An arginine, set on a helix close to a tryptophan and a tyrosine, is the landmark of this site on archaeal translation initiation factor 1A. Our binder is a nanobody, numbered sequentially along its chain. Every structure and every shift in binding here comes from computation, with no measurement to confirm it.

The target: MPKKKYKSHEVIEIKDVRVPIEGEVLGVVERMVGNDKLVVNCTDGKTRLARIRGKFKKKVWIRNGDIVLVAPWDFQDDRADIVWRYNEGEVKWLKSRGYLSGLNV

The starting nanobody: QVQLAESGGGLVQPGGSLRLSCSASGGSFKFILMGWYRQAPGKQRELVASILHSSPRSTNYADSVKGRFTISRDNVEKRVYLEMNNLKPEDTAVYYCNAHYRGKDYWGQGTQVTVSS

Here is the predicted structure of the unmutated complex.
Amino acid sequence: MPKKKYKSHEVIEIKDVRVPIEGEVLGVVERMVGNDKLVVNCTDGKTRLARIRGKFKKKVWIRNGDIVLVAPWDFQDDRADIVWRYNEGEVKWLKSRGYLSGLNV
Amino acid sequence: QVQLAESGGGLVQPGGSLRLSCSASGGSFKFILMGWYRQAPGKQRELVASILHSSPRSTNYADSVKGRFTISRDNVEKRVYLEMNNLKPEDTAVYYCNAHYRGKDYWGQGTQVTVSS
């Protein structure tokens, strides 16, 4: 007998997708450049050199093509900190709402 | 405190056009994502179009309206528009303006669009 599909659990998890607030912007990782730094193409049309800091280094495997949330530095807008990395389900949700429409992803 | 107000709905013949307008007021937040949803009787509310605040102007459309509808926004006046062309009976619905901010959706009261002979 085929297994029954479970819809409710998947929908519940997607509802909690972190979205940008003031001082944050979404982007796609273009390439890793070493020393915990990466080039991110952001939805505001800017490319930034972002760094991975603190607990993120220990928890997160970031690859080219990943969707990330960055926080640009106050007085150096071409630099940023990585604050979140999205999984596949979260990326689909962001795309469906139009959060990623400024990116080639 | 955020208030959204729609206008521009009405009755139109198939093949006709309407332009919806939404004004936003209240709060002092940046509207990262704004858009239009619609709900026909007995159906779930569905996304029609959305637009980001950021540049370049970034838009998203439901497949059923691509090429017929155009979303735009005026960030200074906090308005969003939906230009609807070549309207079809299946476009009949209540249209809602939406703003998404800090994980919460804000809705207007809706404007009726009816496409009928």

That arginine is the target's Arg97. The binder meets it with a salt bridge from Asp105 and hydrogen bonds from Tyr37, Asn98 and Ser50, the last to its backbone. Binder Ile32, Leu33, Leu52 and His100 rest against the target's Tyr99. Each variant is compared with the reference, the best design so far.

Could L33V, L52M and R102G strengthen binding? No, they likely weaken it. In the reference, CDR1's Leu33 touches target Arg97 and Tyr99, CDR2's Leu52 touches Tyr99, and CDR3's Arg102 leans on target Ile21. The variant has no reliable placement, though shortening two of these side chains plausibly removes packing.

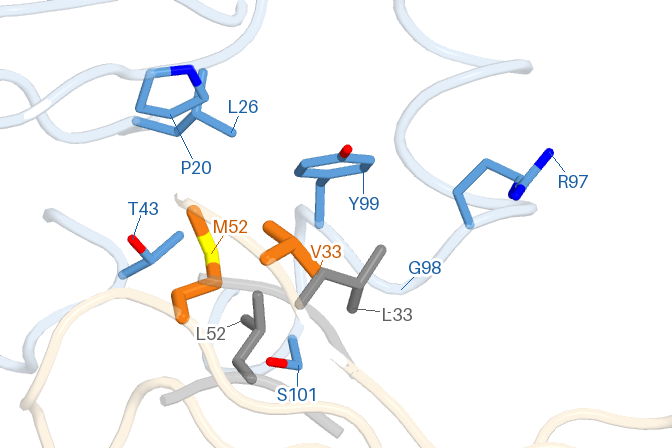
L52M and L33V near target Arg97 and Tyr99, with old side chains gray, new ones orange and target residues blue. Dashes in these pictures mark polar contacts in a single prediction; a bond that most other predictions lack is treated as absent in the text.

How does binding shift, if at all, with I32T, L52K and H100F? It is predicted to shift downward. All three original residues touch target Tyr99, and His100 also hydrogen-bonds to it, which a phenylalanine side chain cannot do. With the new pose uncertain, that explanation remains an inference.

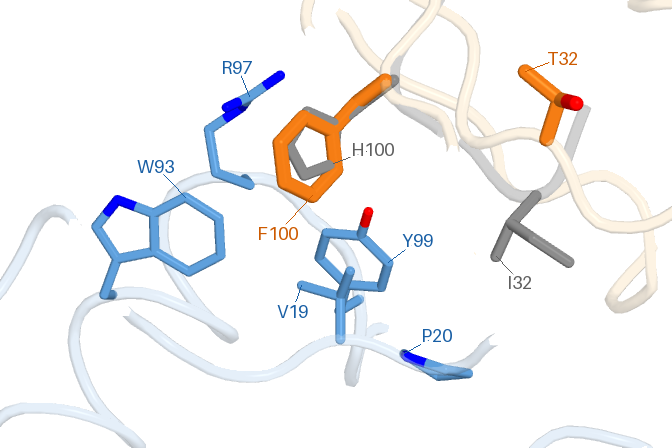
H100F and I32T, laid onto the reference pose near target Trp93, Arg97 and Tyr99.

Do S54G, S55F and S58G render the binder less effective? No, it is predicted to be about equally effective. In CDR2, Phe55 covers target Thr43, Asp44, Gly45 and Gly102, where serine only grazed Thr43. Meanwhile Gly54 drifts out of contact and Gly58 loosens from target Ser101, so gains and losses may cancel. The reference stays.

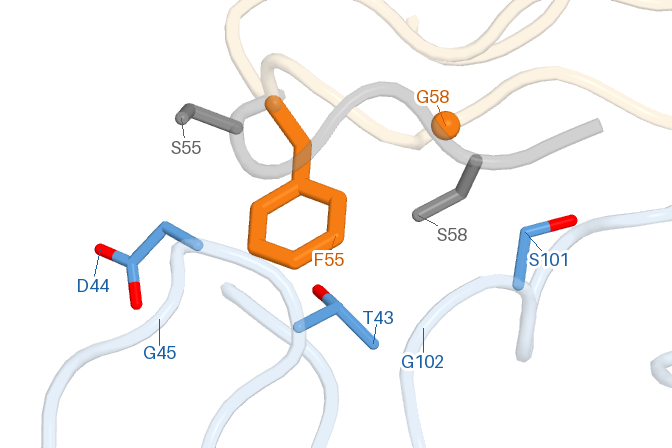
S55F and S58G beside target Thr43, Asp44, Gly45, Ser101 and Gly102.

Are S50D and S55D worth making? Probably not; binding is predicted to fall, and no clear pose emerges. Ser50 hydrogen-bonds to the backbone of target Arg97, where a carboxylate could face an unwelcoming carbonyl oxygen. Ser55 brushes target Thr43, so aspartate there might also be repelled by neighbouring Asp44.

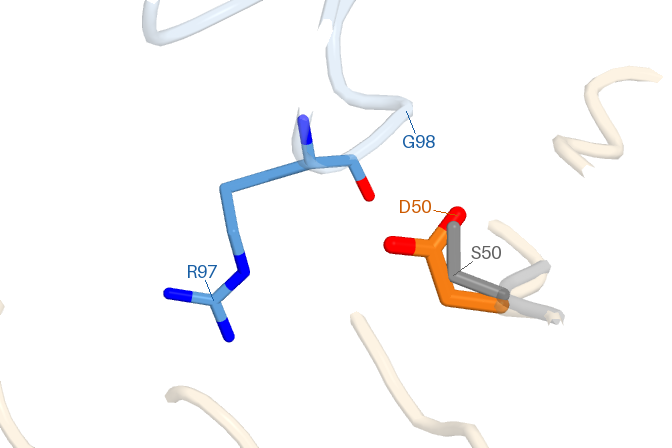
S50D, laid onto the reference pose near target Arg97 and Gly98.

Could L33N, P56L and S58W boost affinity? No, they likely reduce it. Asparagine puts a polar amide where Leu33 meets target Arg97 and Tyr99, and tryptophan adds bulk where Ser58 meets target Ser101. Pro56 has no lasting contact but may shape CDR2. The unresolved pose cannot separate these possibilities.

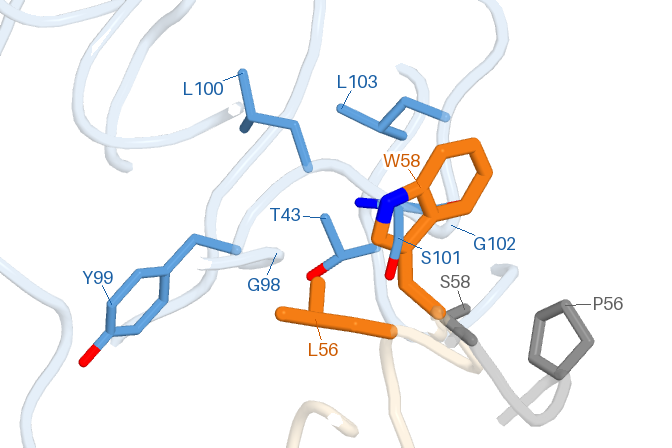
S58W and P56L, laid onto the reference pose near target Thr43 and Ser101.

Which way does binding move with S55N, R102M and D105W? Downward, by prediction, with no dependable pose. Ser55 only skims target Thr43, and Arg102 lies against target Ile21. The likeliest cost is losing Asp105, since tryptophan cannot form its salt bridge with target Arg97.

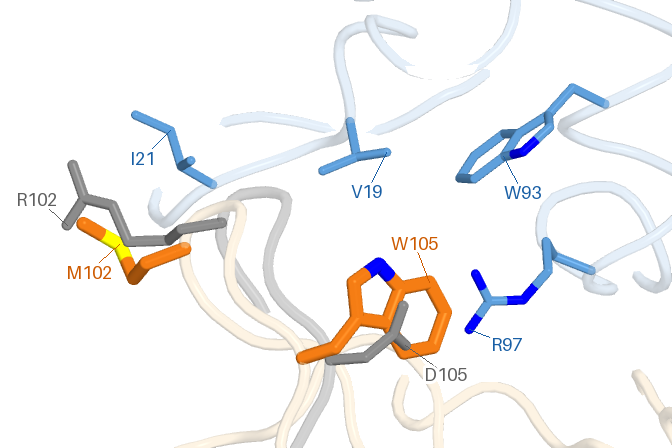
D105W and R102M, laid onto the reference pose near target Ile21 and Arg97.

Do S28Y, F31Y and L52M make the binder less effective? No, it is predicted to be far more effective. Neither Ser28 nor Phe31 in CDR1 held a steady contact. Now Tyr28 lies against target Glu22, while Tyr31 covers Ile21 and Glu22 and hydrogen-bonds to the backbone of Gly23. Tyrosine's ring and hydroxyl seem well suited to this partly greasy, partly polar loop.

Met52 keeps leucine's contact with target Tyr99, which binder Ile32 gives up, and binder His53 gains a hold on target Thr43 and Asp44. The mutations share the credit, and this variant becomes the reference.

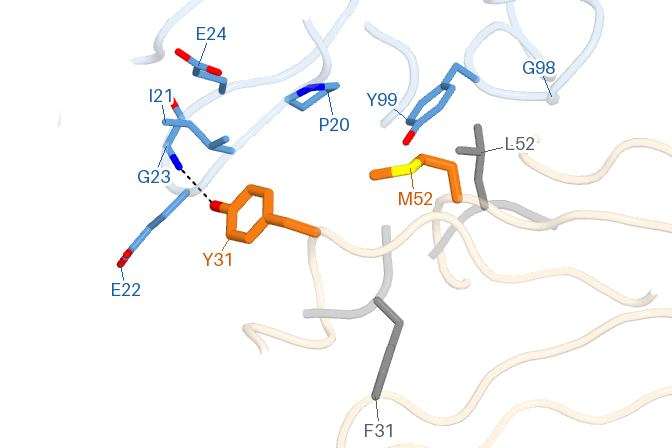
L52M and F31Y with target Ile21, Glu22, Gly23 and Tyr99.

Is it worth trying L33H with D105E? Probably not; a steep fall in binding is predicted, without a trustworthy pose. Both positions serve target Arg97. Histidine is more polar than leucine, and glutamate, although it keeps the charge, may be too long for the original salt bridge.

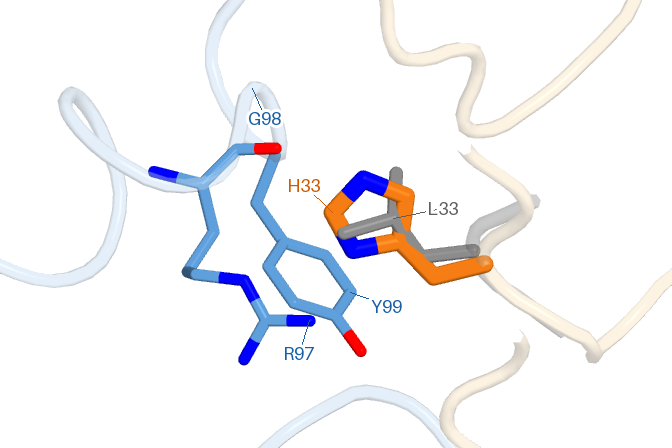
L33H, laid onto the reference pose near target Arg97 and Tyr99.

Could M52L, S58N and H100N tighten binding? Yes, they likely do. Leu52 touches target Thr43 as well as Tyr99. Ser58 had been hydrogen-bonding to the backbone of Thr43, and the longer Asn58 reaches the backbones of both Thr43 and target Ser101. Asn100 gives up histidine's packing on target Val19, Trp93 and Arg97, but keeps hold of Tyr99 and adds a backbone hydrogen bond to it.

Elsewhere, binder Arg57 bonds to the backbone of target Asp44, while Tyr31 loses its bond to target Gly23 and Arg102 eases off target Ile21. Well-placed polar contacts may outweigh the lost packing. All three mutations enter the reference.

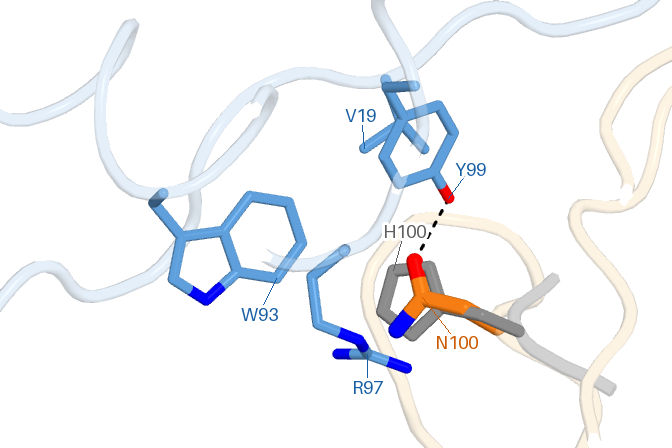
H100N among target Val19, Trp93, Arg97 and Tyr99.

What happens to binding with Y31A and G103L? It is predicted to drop sharply, and the placement becomes doubtful. Alanine removes the ring that lay on target Glu22. Leucine adds bulk and stiffness in CDR3, where Gly103 only grazed target Val19. Either could contribute.

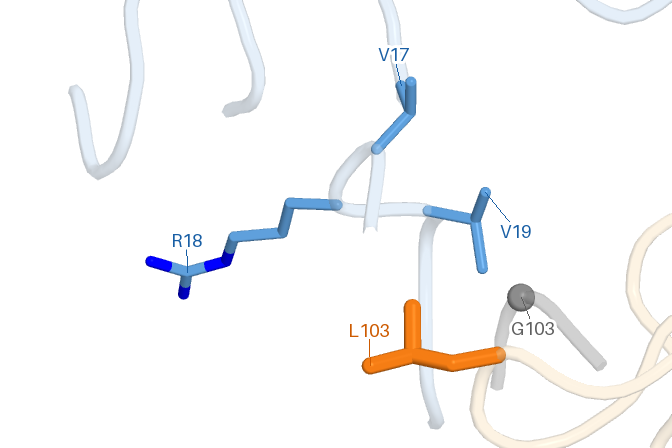
G103L, laid onto the reference pose near target Val17, Arg18 and Val19.

Do Y28S, N58G and N100H leave the binder less effective? Yes, far less, according to the prediction. Ser28 still touches target Glu22 and hydrogen-bonds to it, as does binder Tyr101, and His100 recovers its broad packing. But Gly58 forfeits the bonds to the backbones of target Thr43 and Ser101, binder Leu52 leaves Thr43, and position 100 loses its backbone bond to target Tyr99. Those particular contacts may matter more than the added ones.

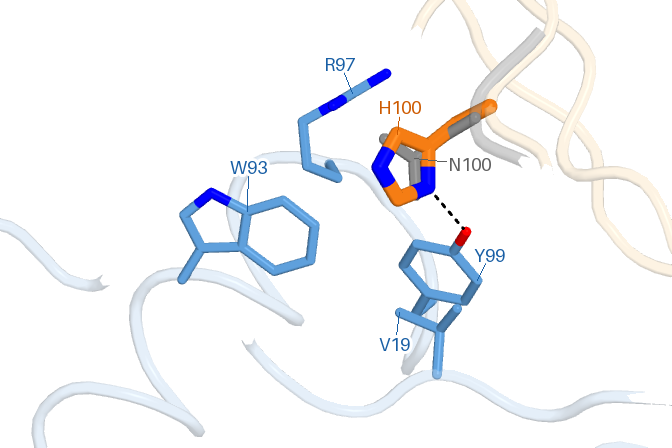
N100H among target Val19, Trp93, Arg97 and Tyr99.

Would L33W, N58S and D105W pay off? Probably not; binding is predicted to fall a long way, with no settled pose. Tryptophan may crowd Leu33's place against target Arg97 and Tyr99, and at 105 it removes the countercharge. Serine also shortens Asn58's reach toward target Ser101.

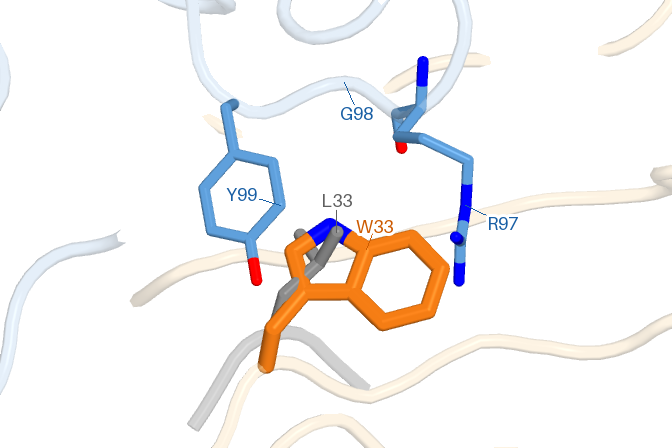
L33W, laid onto the reference pose near target Arg97 and Tyr99.

Could Y28S, R102L and G103L improve binding? No, it likely stays about level. Ser28 trades packing for a hydrogen bond to target Glu22, Leu102 only brushes target Ile21, and Leu103 reaches target Asp16. Binder Asn58 gains a backbone bond to target Ser101, while Thr59 and Asn100 lose theirs to target Ser101 and Tyr99 respectively. The reference stays. Since Y28S and G103L are tolerated here, suspicion for the earlier losses shifts toward their companions.

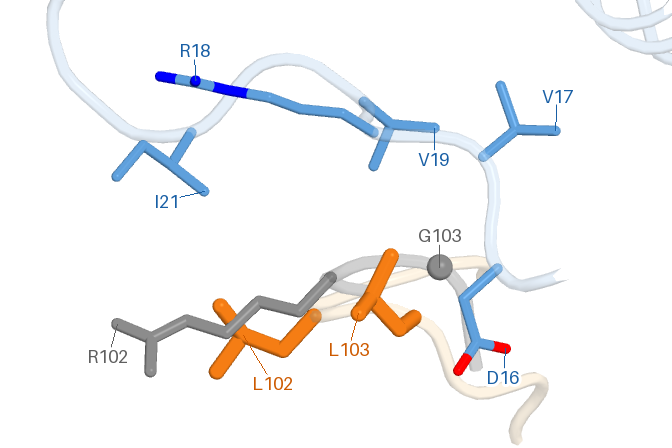
G103L and R102L beside target Asp16, Val19 and Ile21.

How does binding respond to S50A, N58L and D105Q? It is predicted to shift far downward, and the pose is unreliable. Alanine lacks the hydroxyl that bonded to target Arg97's backbone, leucine lacks the amide that held target Thr43 and Ser101, and glutamine lacks the charge for the salt bridge.

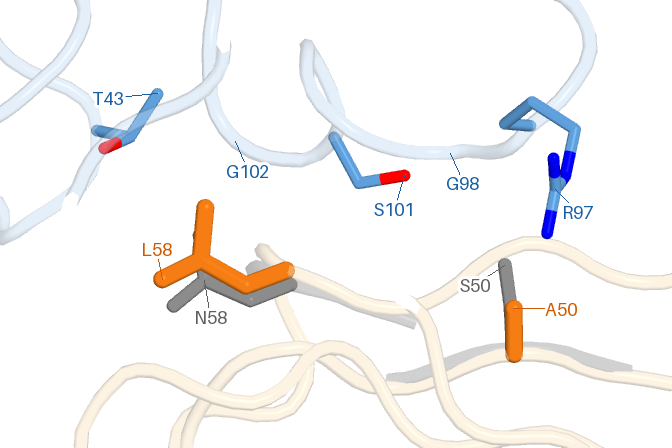
N58L and S50A, laid onto the reference pose near target Thr43, Arg97 and Ser101.

Do L52V, N100L and G103L weaken the binder? Yes, greatly, by prediction, leaving no convincing pose. Valine may fall short of target Thr43 and Tyr99, and leucine at 100 cannot offer asparagine's side-chain hydrogen bonding to Tyr99. G103L, near target Val19, has already been tolerated and is less suspect.

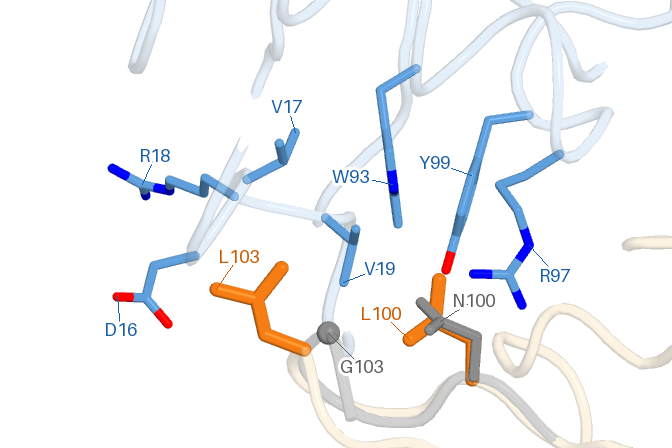
N100L and G103L, laid onto the reference pose near target Val19 and Tyr99.

Are Y28S and H53N a worthwhile pair? Probably not; a large loss of binding is predicted, with the placement uncertain. Tyr28 rests on target Glu22, but serine has served there before. That points tentatively to His53, whose ring packs against target Thr43 and Asp44 while hydrogen-bonding to Thr43. Asparagine stays polar but lacks the ring.

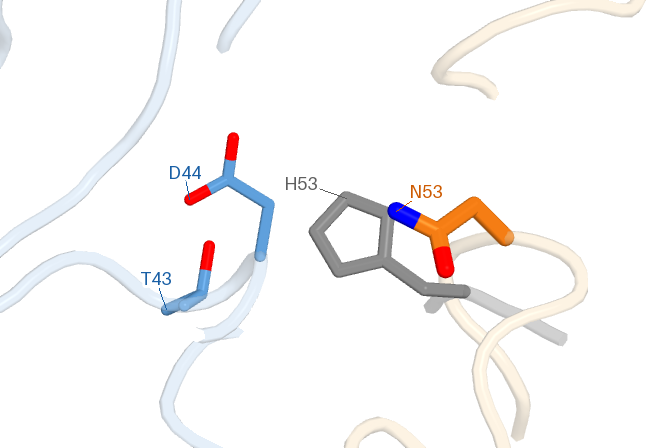
H53N beside target Thr43 and Asp44.

Could L52F, H53T and N100Q raise affinity? No, they likely lower it greatly, and no firm pose appears. Phenylalanine may be too bulky between target Thr43 and Tyr99, threonine lacks His53's ring, and glutamine may overshoot Asn100's hydrogen bond to Tyr99.

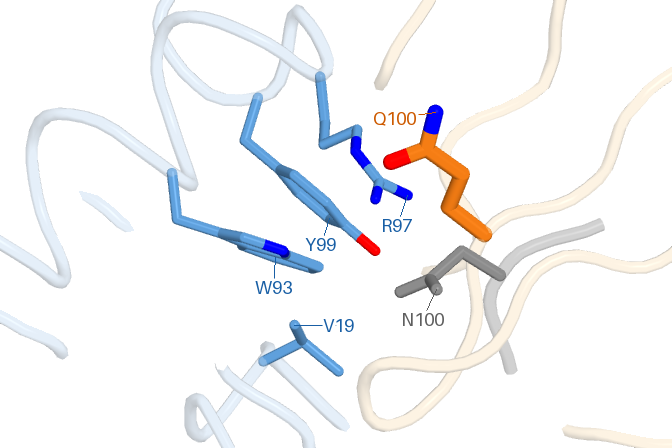
N100Q near target Val19, Trp93, Arg97 and Tyr99.

Where does binding go with L52M and S54A? It is predicted to go up. Met52 keeps target Tyr99 but releases Thr43, and position 54 has no steady contact before or after. Elsewhere, binder Tyr31 packs against target Gly23 and regains its backbone, and binder Arg57 bonds to the backbone of Thr43. The mutated residues' own contacts do not explain the gain; the loops may settle differently. This variant becomes the reference.

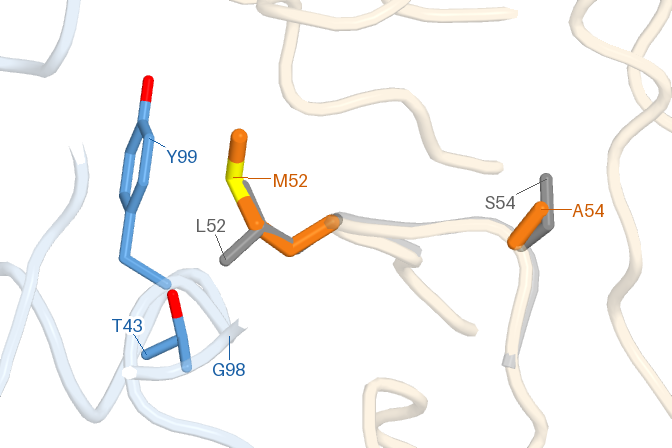
L52M and S54A near target Thr43, Gly98 and Tyr99.

Do Y28W and D105H render the binder less effective? Yes, it is predicted to be much less effective, with no credible pose. Tyr28 now both packs on and hydrogen-bonds to target Glu22, a fit that tryptophan may not reproduce. Histidine removes the negative charge facing target Arg97.

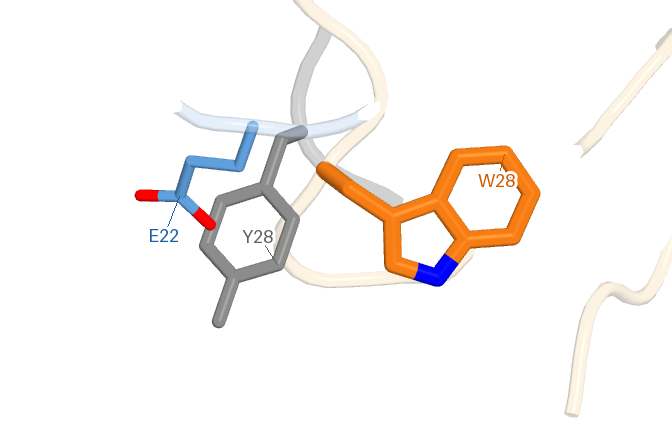
Y28W beside target Glu22.

The best design overall is therefore the one made by L52M and S54A. It differs from the start by S28Y, F31Y, L52M, S54A, S58N and H100N, has a confidently modelled interface, and is predicted to bind far better.

Its sequence: QVQLAESGGGLVQPGGSLRLSCSASGGYFKYILMGWYRQAPGKQRELVASIMHASPRNTNYADSVKGRFTISRDNVEKRVYLEMNNLKPEDTAVYYCNANYRGKDYWGQGTQVTVSS

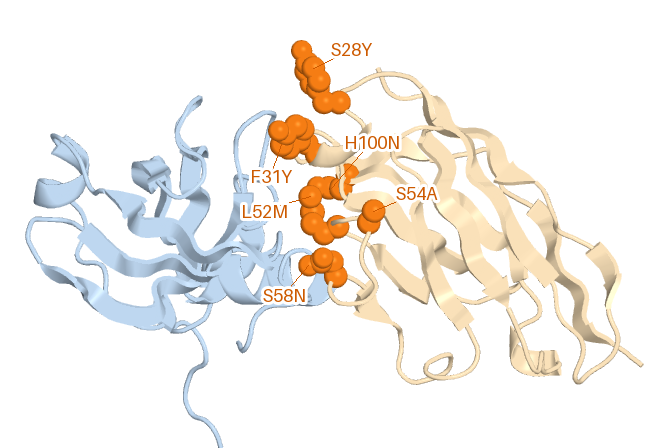
The final complex, with the target pale blue, the binder pale orange and side chains that differ from the start as orange spheres.

So what does this target want? At its Arg97, the predictions favor aspartate at binder position 105, leucine at 33, and hydrogen bonds from Tyr37, Ser50 and Asn98. At its Tyr99, they favor methionine or leucine at 52 and a compact polar residue at 100, with asparagine in the best designs. The target's Ile21 to Gly23 loop suits tyrosine at 31 and tyrosine or serine at 28. Its Thr43, Asp44, Ser101 and Gly102 are held by the binder's His53, Arg57, Asn58 and Thr59, largely through target backbone atoms.

The predictions argue against replacing Leu33, Ser50, His53 or Asp105, shrinking Tyr31, and putting greasy side chains at 58 or 100. Each of those changes came with other mutations, so these are patterns across variants, with no single mutation tested alone.